The binder covers a mixed surface on an MPN domain-containing protein from Sphingomonas: loops and short stretches of helix around a partly hydrophobic patch, with charged residues on either side. The 82-residue minibinder meets it mainly through helices 3 and 4. All structures and outcomes here come from computer prediction, and no binding has been measured.

Target sequence: MQHQRAELPARITGSAEAESFFTSCFSDCDPTVENLFVAHLDSQARCLHLSRHIGDACSTDFPLRTIVATAASLGTAGLVLAHNHPSGDSRPSLSDFRATKKLCAVAEALDCFVLDHLVFGGGQCSSMRQLGVI

Starting binder: MEEIEEIEELLKFLKNLDDEEYKEFVEEIFEDVLELAKSIDDKEVRRRLIALLWELSSMASAAGDEEMREEFYEALAEVLKK

Co-folded model of the target and the binder:
């Protein structure tokens, strides 16, 4: 099930397409629970695999090792991440920035590029790429 | 790297454009960006270029410019192959 699928979702070519894609993902989620989605894209920006990481009552540990292992296995060319803040605040936290930058650095060794990380809250979405922090 | 600084300046400039200003700016830089995408092999320049192409594709989509969005997608795909 973690292997490449023939009927993958549409291309994710920028933050607008990413927002639309992940809005659909979050529509099936409990909005009071923090979820992290990780889309693994091939070199044509098509989603090979979508992973979901559900937070516990306090926080979600950023699953760096899991993301990197999956990317290596799939040959991921690009990563797009999204998570939600149950509080309704769509601004990334300092820990969100730090975890994402660490992922960027580690993914570089795999020739894998973190394209963006979207934060959803209160029906709004912010992009770390547009904010210039990654 | 001179290219890194140029790309970062473009990224900052993009954040201040409205949709109409975006079209004129994009038409001016597109061929240079595409040529750089084909010719560069420095990993740091490549990383910045990927970021630029992602932002340009995002802005094209927001502006409803589907033709330009497809152009930026193809350039992004070309850089991701490297």
């Amino acid at each position: 099930m973690q292997h490449q699928r023939a009927e993958l979702p549409a291309r994710i070519t920028g933050s607008a397409e990413a927002e639309s894609f992940f809005t659909s993902c979050f529509s099936d989620c409990d909005p009071t629970v923090e979820n992290l989605f990780v889309a693994h894209l091939d070199s044509q920006a098509r989603c090979l695999h979508l992973s979901r990481h559900i937070g516990d009552a306090c926080s979600t540990d950023f699953p760096l090792r899991t993301i990197v292992a999956t990317a290596a296995s799939l040959g991921t060319a690009g990563l797009v991440l999204a998570h939600n803040h149950p509080s309704g605040d769509s601004r990334p936290s300092l820990s969100d920035f730090r975890a994402t930058k660490k992922l960027c650095a580690v993914a570089e060794a795999l020739d894998c590029f973190v394209l963006d990380h979207l934060v959803f809250g209160g029906g709004q979405c912010s992009s770390m790429r547009q904010l210039g922090v990654i | 790297m001179e290219e890194i600084e140029e790309i970062e300046e473009l990224l900052k400039f993009l954040k201040n454009l409205d949709d109409e200003e975006y079209k004129e700016f994009v038409e001016e830089i597109f061929e240079d960006v595409l040529e750089l995408a084909k010719s560069i092999d420095d990993k740091e320049v490549r990383r910045r270029l990927i970021a630029l192409l992602w932002e340009l594709s995002s802005m094209a989509s927001a502006a409803g410019d589907e033709e330009m969005r497809e152009e930026f997608y193809e350039a992004l795909a070309e850089v991701l192959k490297k």

Each step mutates the parent, meaning the best binder so far, which stays in place unless a variant is kept.

## Step 1

Q: What's the likely effect of Y73L?

A: A loss in binding is predicted. On helix 4, Tyr73 lies against target Arg11, Thr13, Gln44 and Ala45 and hydrogen-bonds to the Gln44 backbone. Leucine retains only the Thr13 contact and may suit this polar patch poorly.

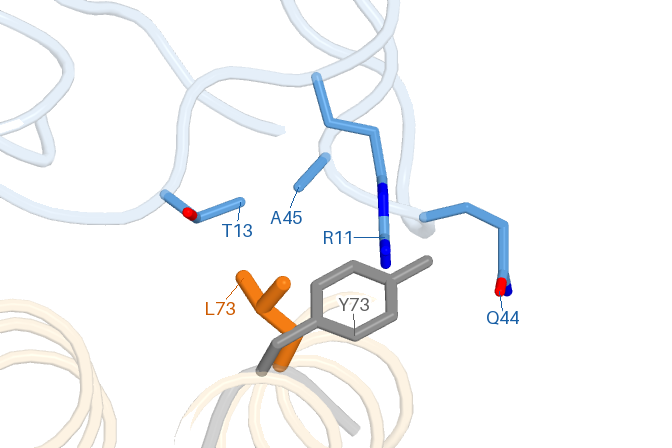
Y73L, with the old side chain gray, the new one orange, and target Arg11, Thr13, Gln44 and Ala45 blue. The close-ups each come from a single predicted structure, whose polar contacts are dashed; the text follows the consensus of the predictions, so the two can differ.

## Step 2

Q: Is E55W predicted to strengthen or weaken binding?

A: Predicted to weaken it greatly. Glu55, on helix 3, touches target Arg129 and hydrogen-bonds to the Gln130 backbone. With tryptophan the binder cannot be placed reliably, perhaps because the ring is too bulky.

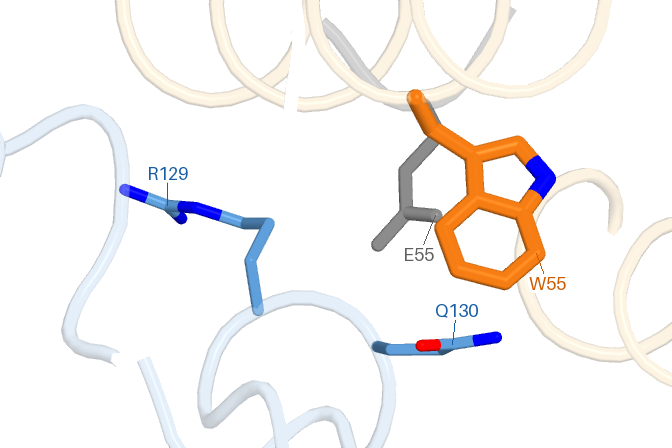
E55W beside target Arg129 and Gln130.

## Step 3

Q: Can you tell me whether K81S improves or worsens binding?

A: It improves predicted binding and is kept. Lys81, near the end of helix 4, only grazes target Ser43. The short, polar serine hydrogen-bonds to it, and binder Ala77 gains contact with target Gln44.

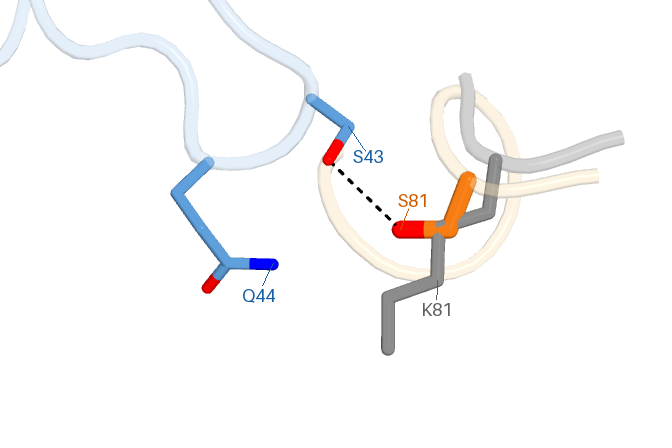
K81S beside target Ser43 and Gln44.

## Step 4

Q: Does K15N + W54Q + S58T improve recognition of the target?

A: No, predicted recognition worsens sharply. The binder sits differently, and none of the new residues holds a contact. Trp54 normally nestles among target residues including Ile12, Val80 and Leu115 and hydrogen-bonds to Asp116. Its loss is a plausible cause, though not tested alone.

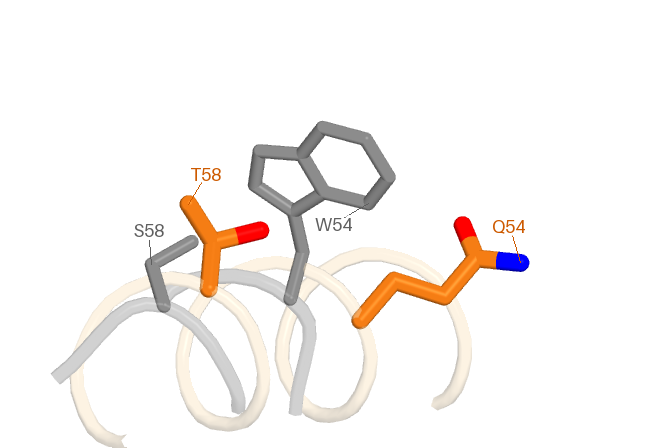
W54Q + S58T, with the two binders superimposed.

## Step 5

Q: Would A77I bind less well than the parent?

A: Yes, less well, as modelled. Both side chains reach target Gln44 from helix 4, but binder Glu70 loses its salt bridge to target Arg11, and Ser81 its bond to target Ser43. Isoleucine may shift the helix in this parent.

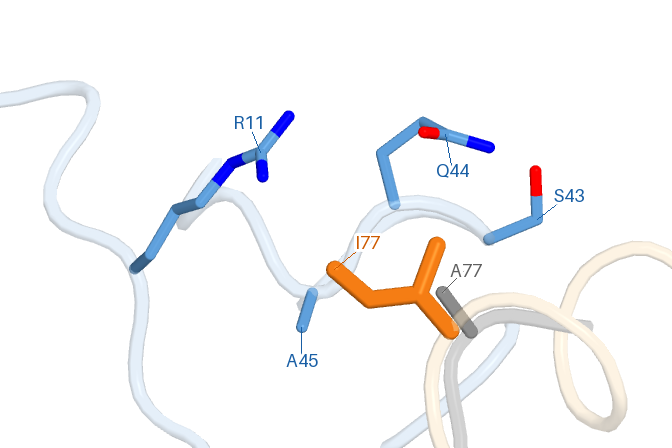
A77I near target Arg11, Ser43 and Gln44.

## Step 6

Q: What's the likely effect of K43T + E55D + S57N?

A: A predicted loss in binding. Along helix 3, Asn57 still bonds to target Thr13, but Thr43 gives up a salt bridge to target Asp111, and the shorter Asp55 misses the target's Gln130 backbone. Neither lost contact can be singled out.

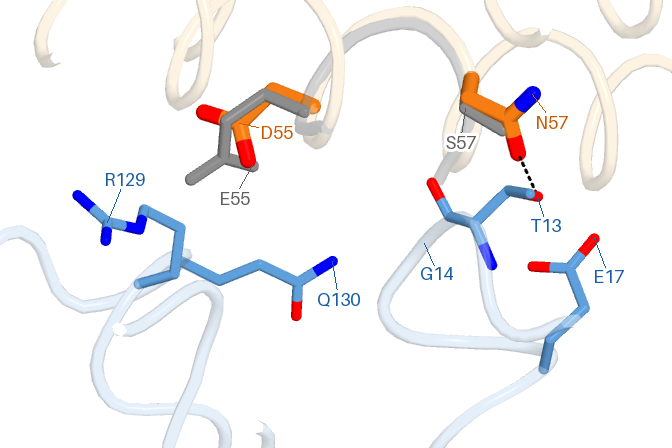
E55D + S57N near target Thr13, Arg129 and Gln130.

## Step 7

Q: Is Y73E predicted to strengthen or weaken binding?

A: Predicted to strengthen it, so it is kept. Glu73 drops the bond to target Gln44 but still rests against Arg11 and Thr13, where its negative charge probably suits the arginine. Binder Glu74 takes over Glu70's salt bridge to target Arg11, while binder Ser57 and Leu76 gain contacts with Thr13.

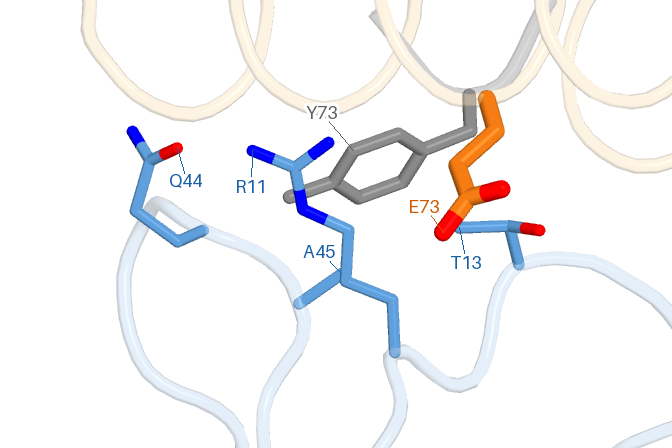
Y73E beside target Arg11, Thr13 and Gln44.

## Step 8

Q: Does E44L + L53H + E73K improve or worsen binding?

A: It greatly worsens predicted binding, leaving no dependable placement. Lys73 would bring positive charge beside target Arg11, so repulsion is plausible, although the two helix 3 mutations may contribute.

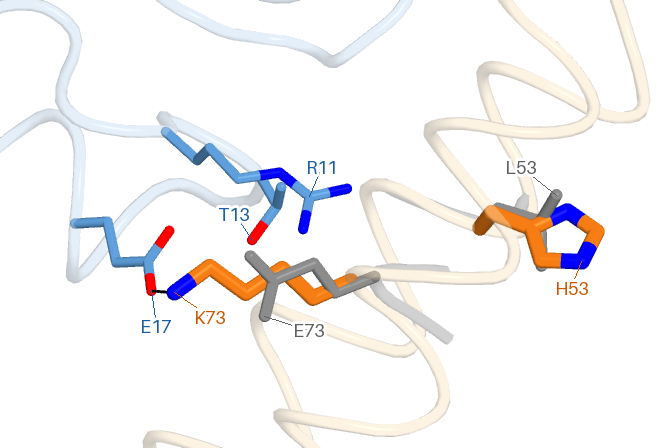
L53H + E73K near target Arg11, Thr13 and Glu17.

## Step 9

Q: Does W54L + E55S + L80I confer better recognition?

A: No, computed recognition is far worse, and the binder's position becomes uncertain. Leucine lacks Trp54's broad ring and the NH that bonds to target Asp116. That may explain the result, but the other two mutations also alter contact residues.

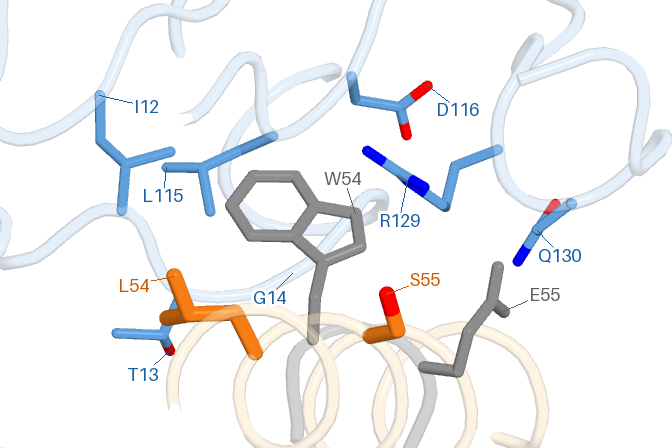
W54L + E55S overlaid on the parent, near target Ile12, Leu115, Asp116 and Arg129.

## Step 10

Q: Would E44Q bind less well than the parent?

A: No, it is expected to bind about as well. Glutamine removes a helix 3 negative charge near target Glu108 but makes no lasting contact, suggesting that the repulsion costs little.

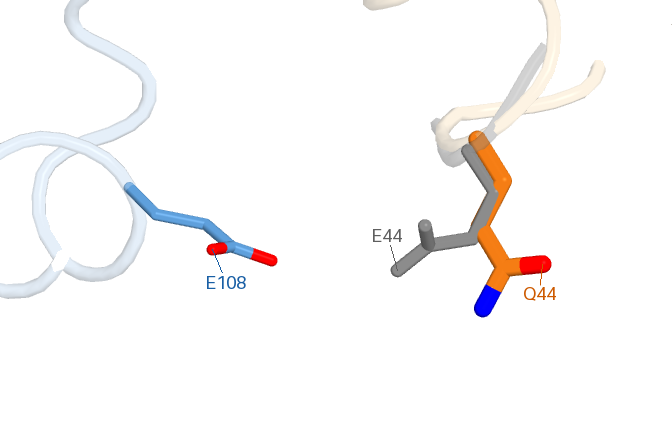
E44Q near target Glu108.

## Step 11

Q: What's the likely effect of K15Q?

A: No real change is expected. Lys15, on helix 1, hydrogen-bonds to the target's Arg129 backbone, whereas glutamine only brushes that region. The bond appears dispensable.

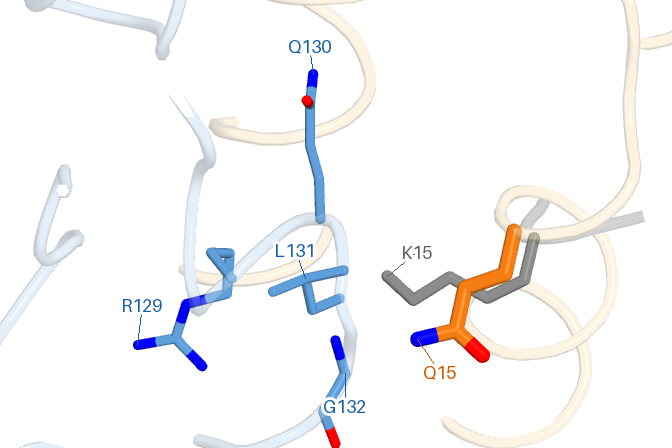
K15Q near target Arg129, Gln130, Leu131 and Gly132.

## Step 12

Q: Is S58L predicted to strengthen or weaken binding?

A: Predicted to weaken it severely, with no clear docking position. Ser58, on helix 3, hydrogen-bonds to both the backbone and side chain of target Ser15. Leucine has no hydroxyl and probably crowds this close approach.

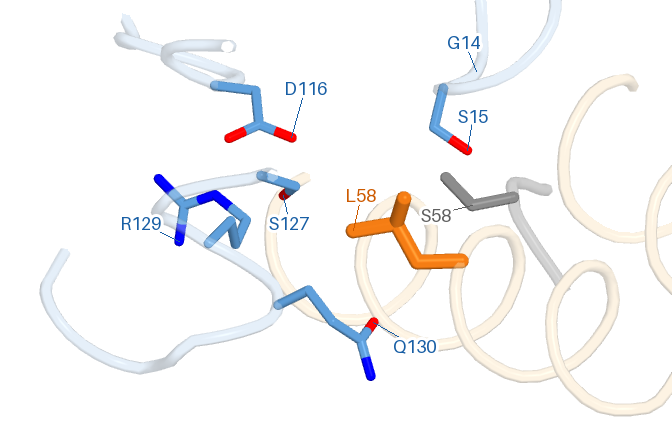
S58L near target Gly14, Ser15 and Asp116.

## Step 13

Q: Can you tell me whether R46K + E55V + A77I improves or worsens binding?

A: It improves predicted binding, and all three are kept. Lys46 gains contact with target Phe113, and Ile77 reaches target Arg11 as well as Gln44. Val55 loses the bond to target Gln130, while binder Ala51 settles against target Arg129. A77I alone is unfavorable in step 5, so its effect may depend on its neighbors, or the other mutations may outweigh it.

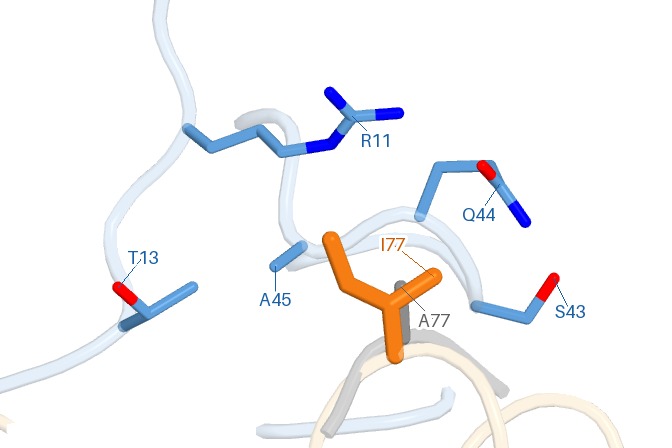
A77I near target Arg11, Thr13 and Gln44.

## Step 14

Q: Does I7L + V55Q + S57I improve recognition?

A: No, modelled recognition is essentially unaffected. Leu7 makes no stable target contact, Gln55 leans on target Arg129, and Ile57 trades a hydrogen bond for packing against target Thr13 and Gly14. Gains and losses may cancel.

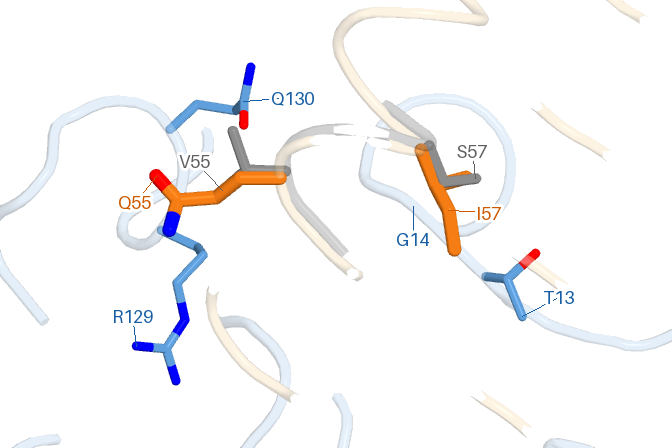
V55Q + S57I near target Thr13, Gly14 and Arg129.

## Step 15

Q: Would S61R bind less well than the parent?

A: No, about as well, by prediction. Ser61, on helix 3, skims target Ala16; arginine presses against it and forms a salt bridge with target Glu17. The cost of restraining a long side chain may offset that gain.

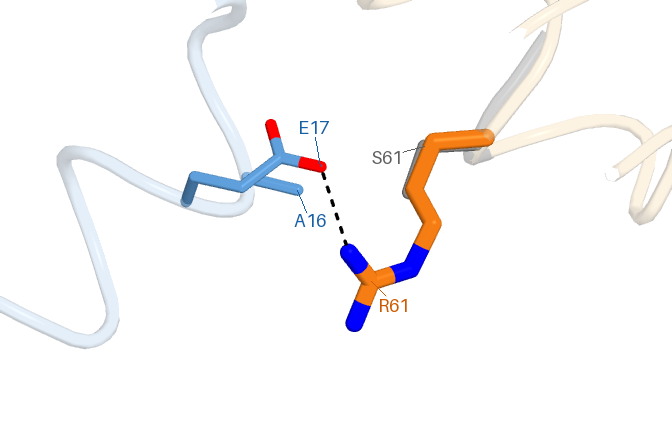
S61R beside target Ala16 and Glu17.

## Step 16

Q: What's the likely effect of A51K?

A: A large loss in predicted binding, with no trustworthy arrangement of the complex. Ala51, on helix 3, sits against target Arg129, where lysine is probably too long, unfavorably charged, or both.

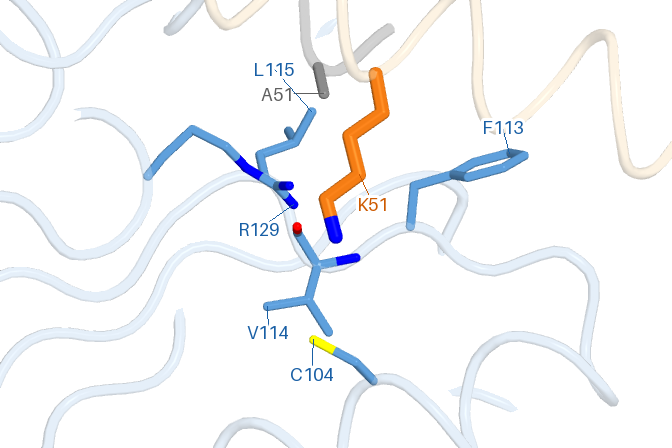
A51K overlaid on the parent, near target Phe113, Leu115 and Arg129.

## Step 17

Q: Is R47K predicted to strengthen or weaken binding?

A: Neither; predicted binding stays about the same. At this helix 3 position, lysine preserves arginine's salt bridge with target Glu108 and its packing against Phe113, so either long, positive side chain seems to serve.

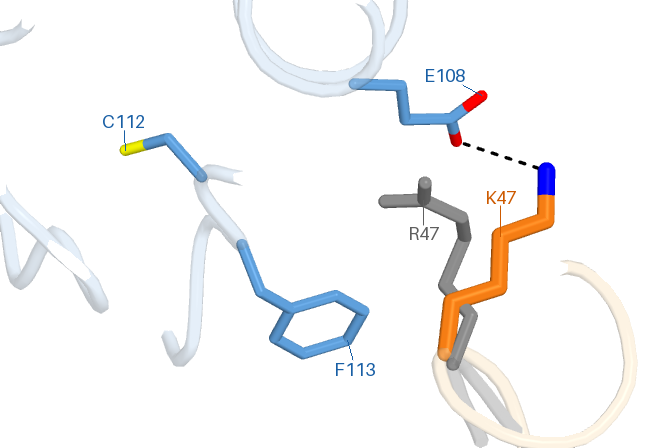
R47K beside target Glu108 and Phe113.

## Step 18

Q: Does R69N + E73S + I77S improve or worsen binding?

A: It greatly worsens predicted binding. Asn69 replaces a salt bridge to target Glu17 with a hydrogen bond, and both serines hydrogen-bond to target Arg11 instead of packing against it. These bonds apparently cannot make up for the charge and bulk removed from helix 4.

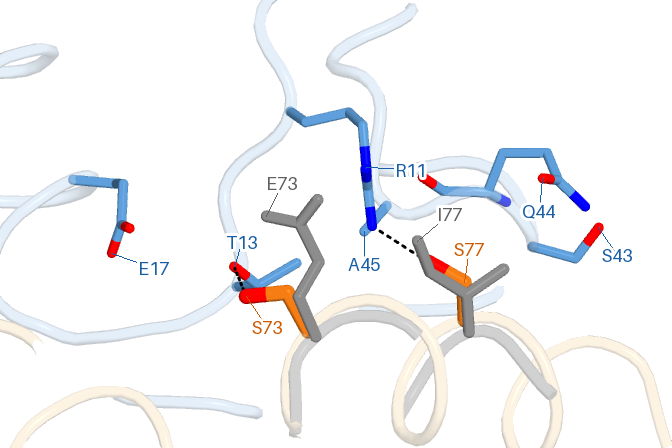
E73S + I77S near target Arg11, Thr13 and Gln44.

## Step 19

Q: Does R47K + E73Q + I77K confer better recognition?

A: No, predicted recognition worsens. R47K is neutral alone, which points to helix 4. There Gln73 bonds to target Thr13 and Glu17 but loses contact with Arg11, while binder Lys77 places a like charge near that arginine.

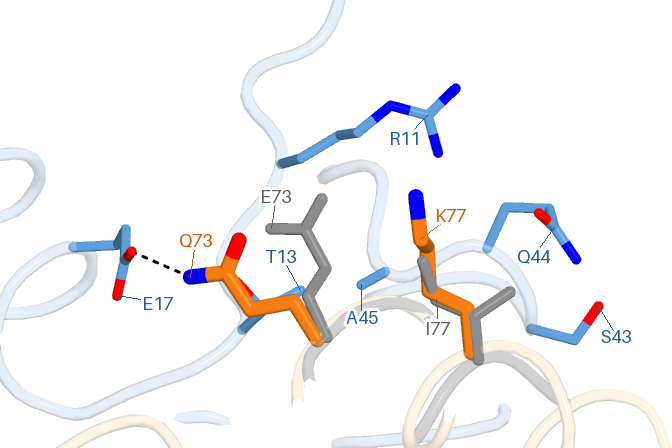
E73Q + I77K near target Arg11, Glu17 and Gln44.

## The final design

The best design comes from step 13. It carries R46K + E55V + Y73E + A77I + K81S and is predicted to bind far better than the start, with a confidently modelled interface.

Final binder: MEEIEEIEELLKFLKNLDDEEYKEFVEEIFEDVLELAKSIDDKEVKRRLIALLWVLSSMASAAGDEEMREEFEEALIEVLSK

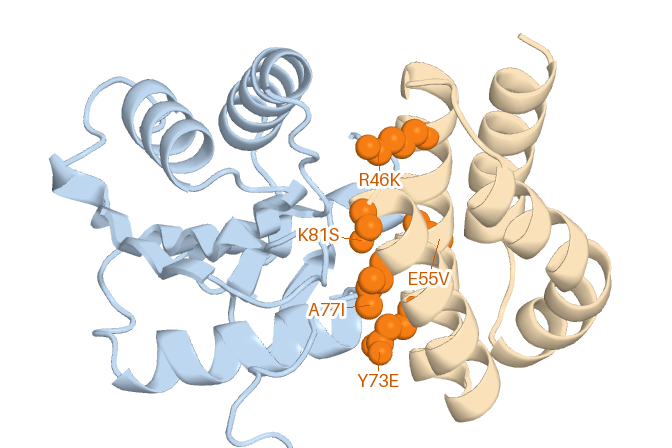
The final complex, with the target pale blue, the binder pale orange and the mutated side chains as orange spheres.

## What the target wants

On helix 3, the predictions favor tryptophan at 54, covering the target's hydrophobic patch and bonding to Asp116. It is flanked by small residues: alanine at 51, and serine at 58 to bond with target Ser15. Binder Lys46 and Ile50 cover target Phe113, and either arginine or lysine at 47 pairs with target Glu108.

On helix 4, they favor glutamate at 73 beside target Arg11 and serine at 81 near target Ser43. Binder Arg69 pairs with target Glu17, and Leu76, Ile77 and Leu80 add packing, though isoleucine at 77 is favored only in combination.

The predictions argue against replacing Trp54, putting bulky residues at 51 or 58, using tryptophan at 55, or bringing positive charge near target Arg11. Extra polar contacts do not by themselves ensure better predicted binding.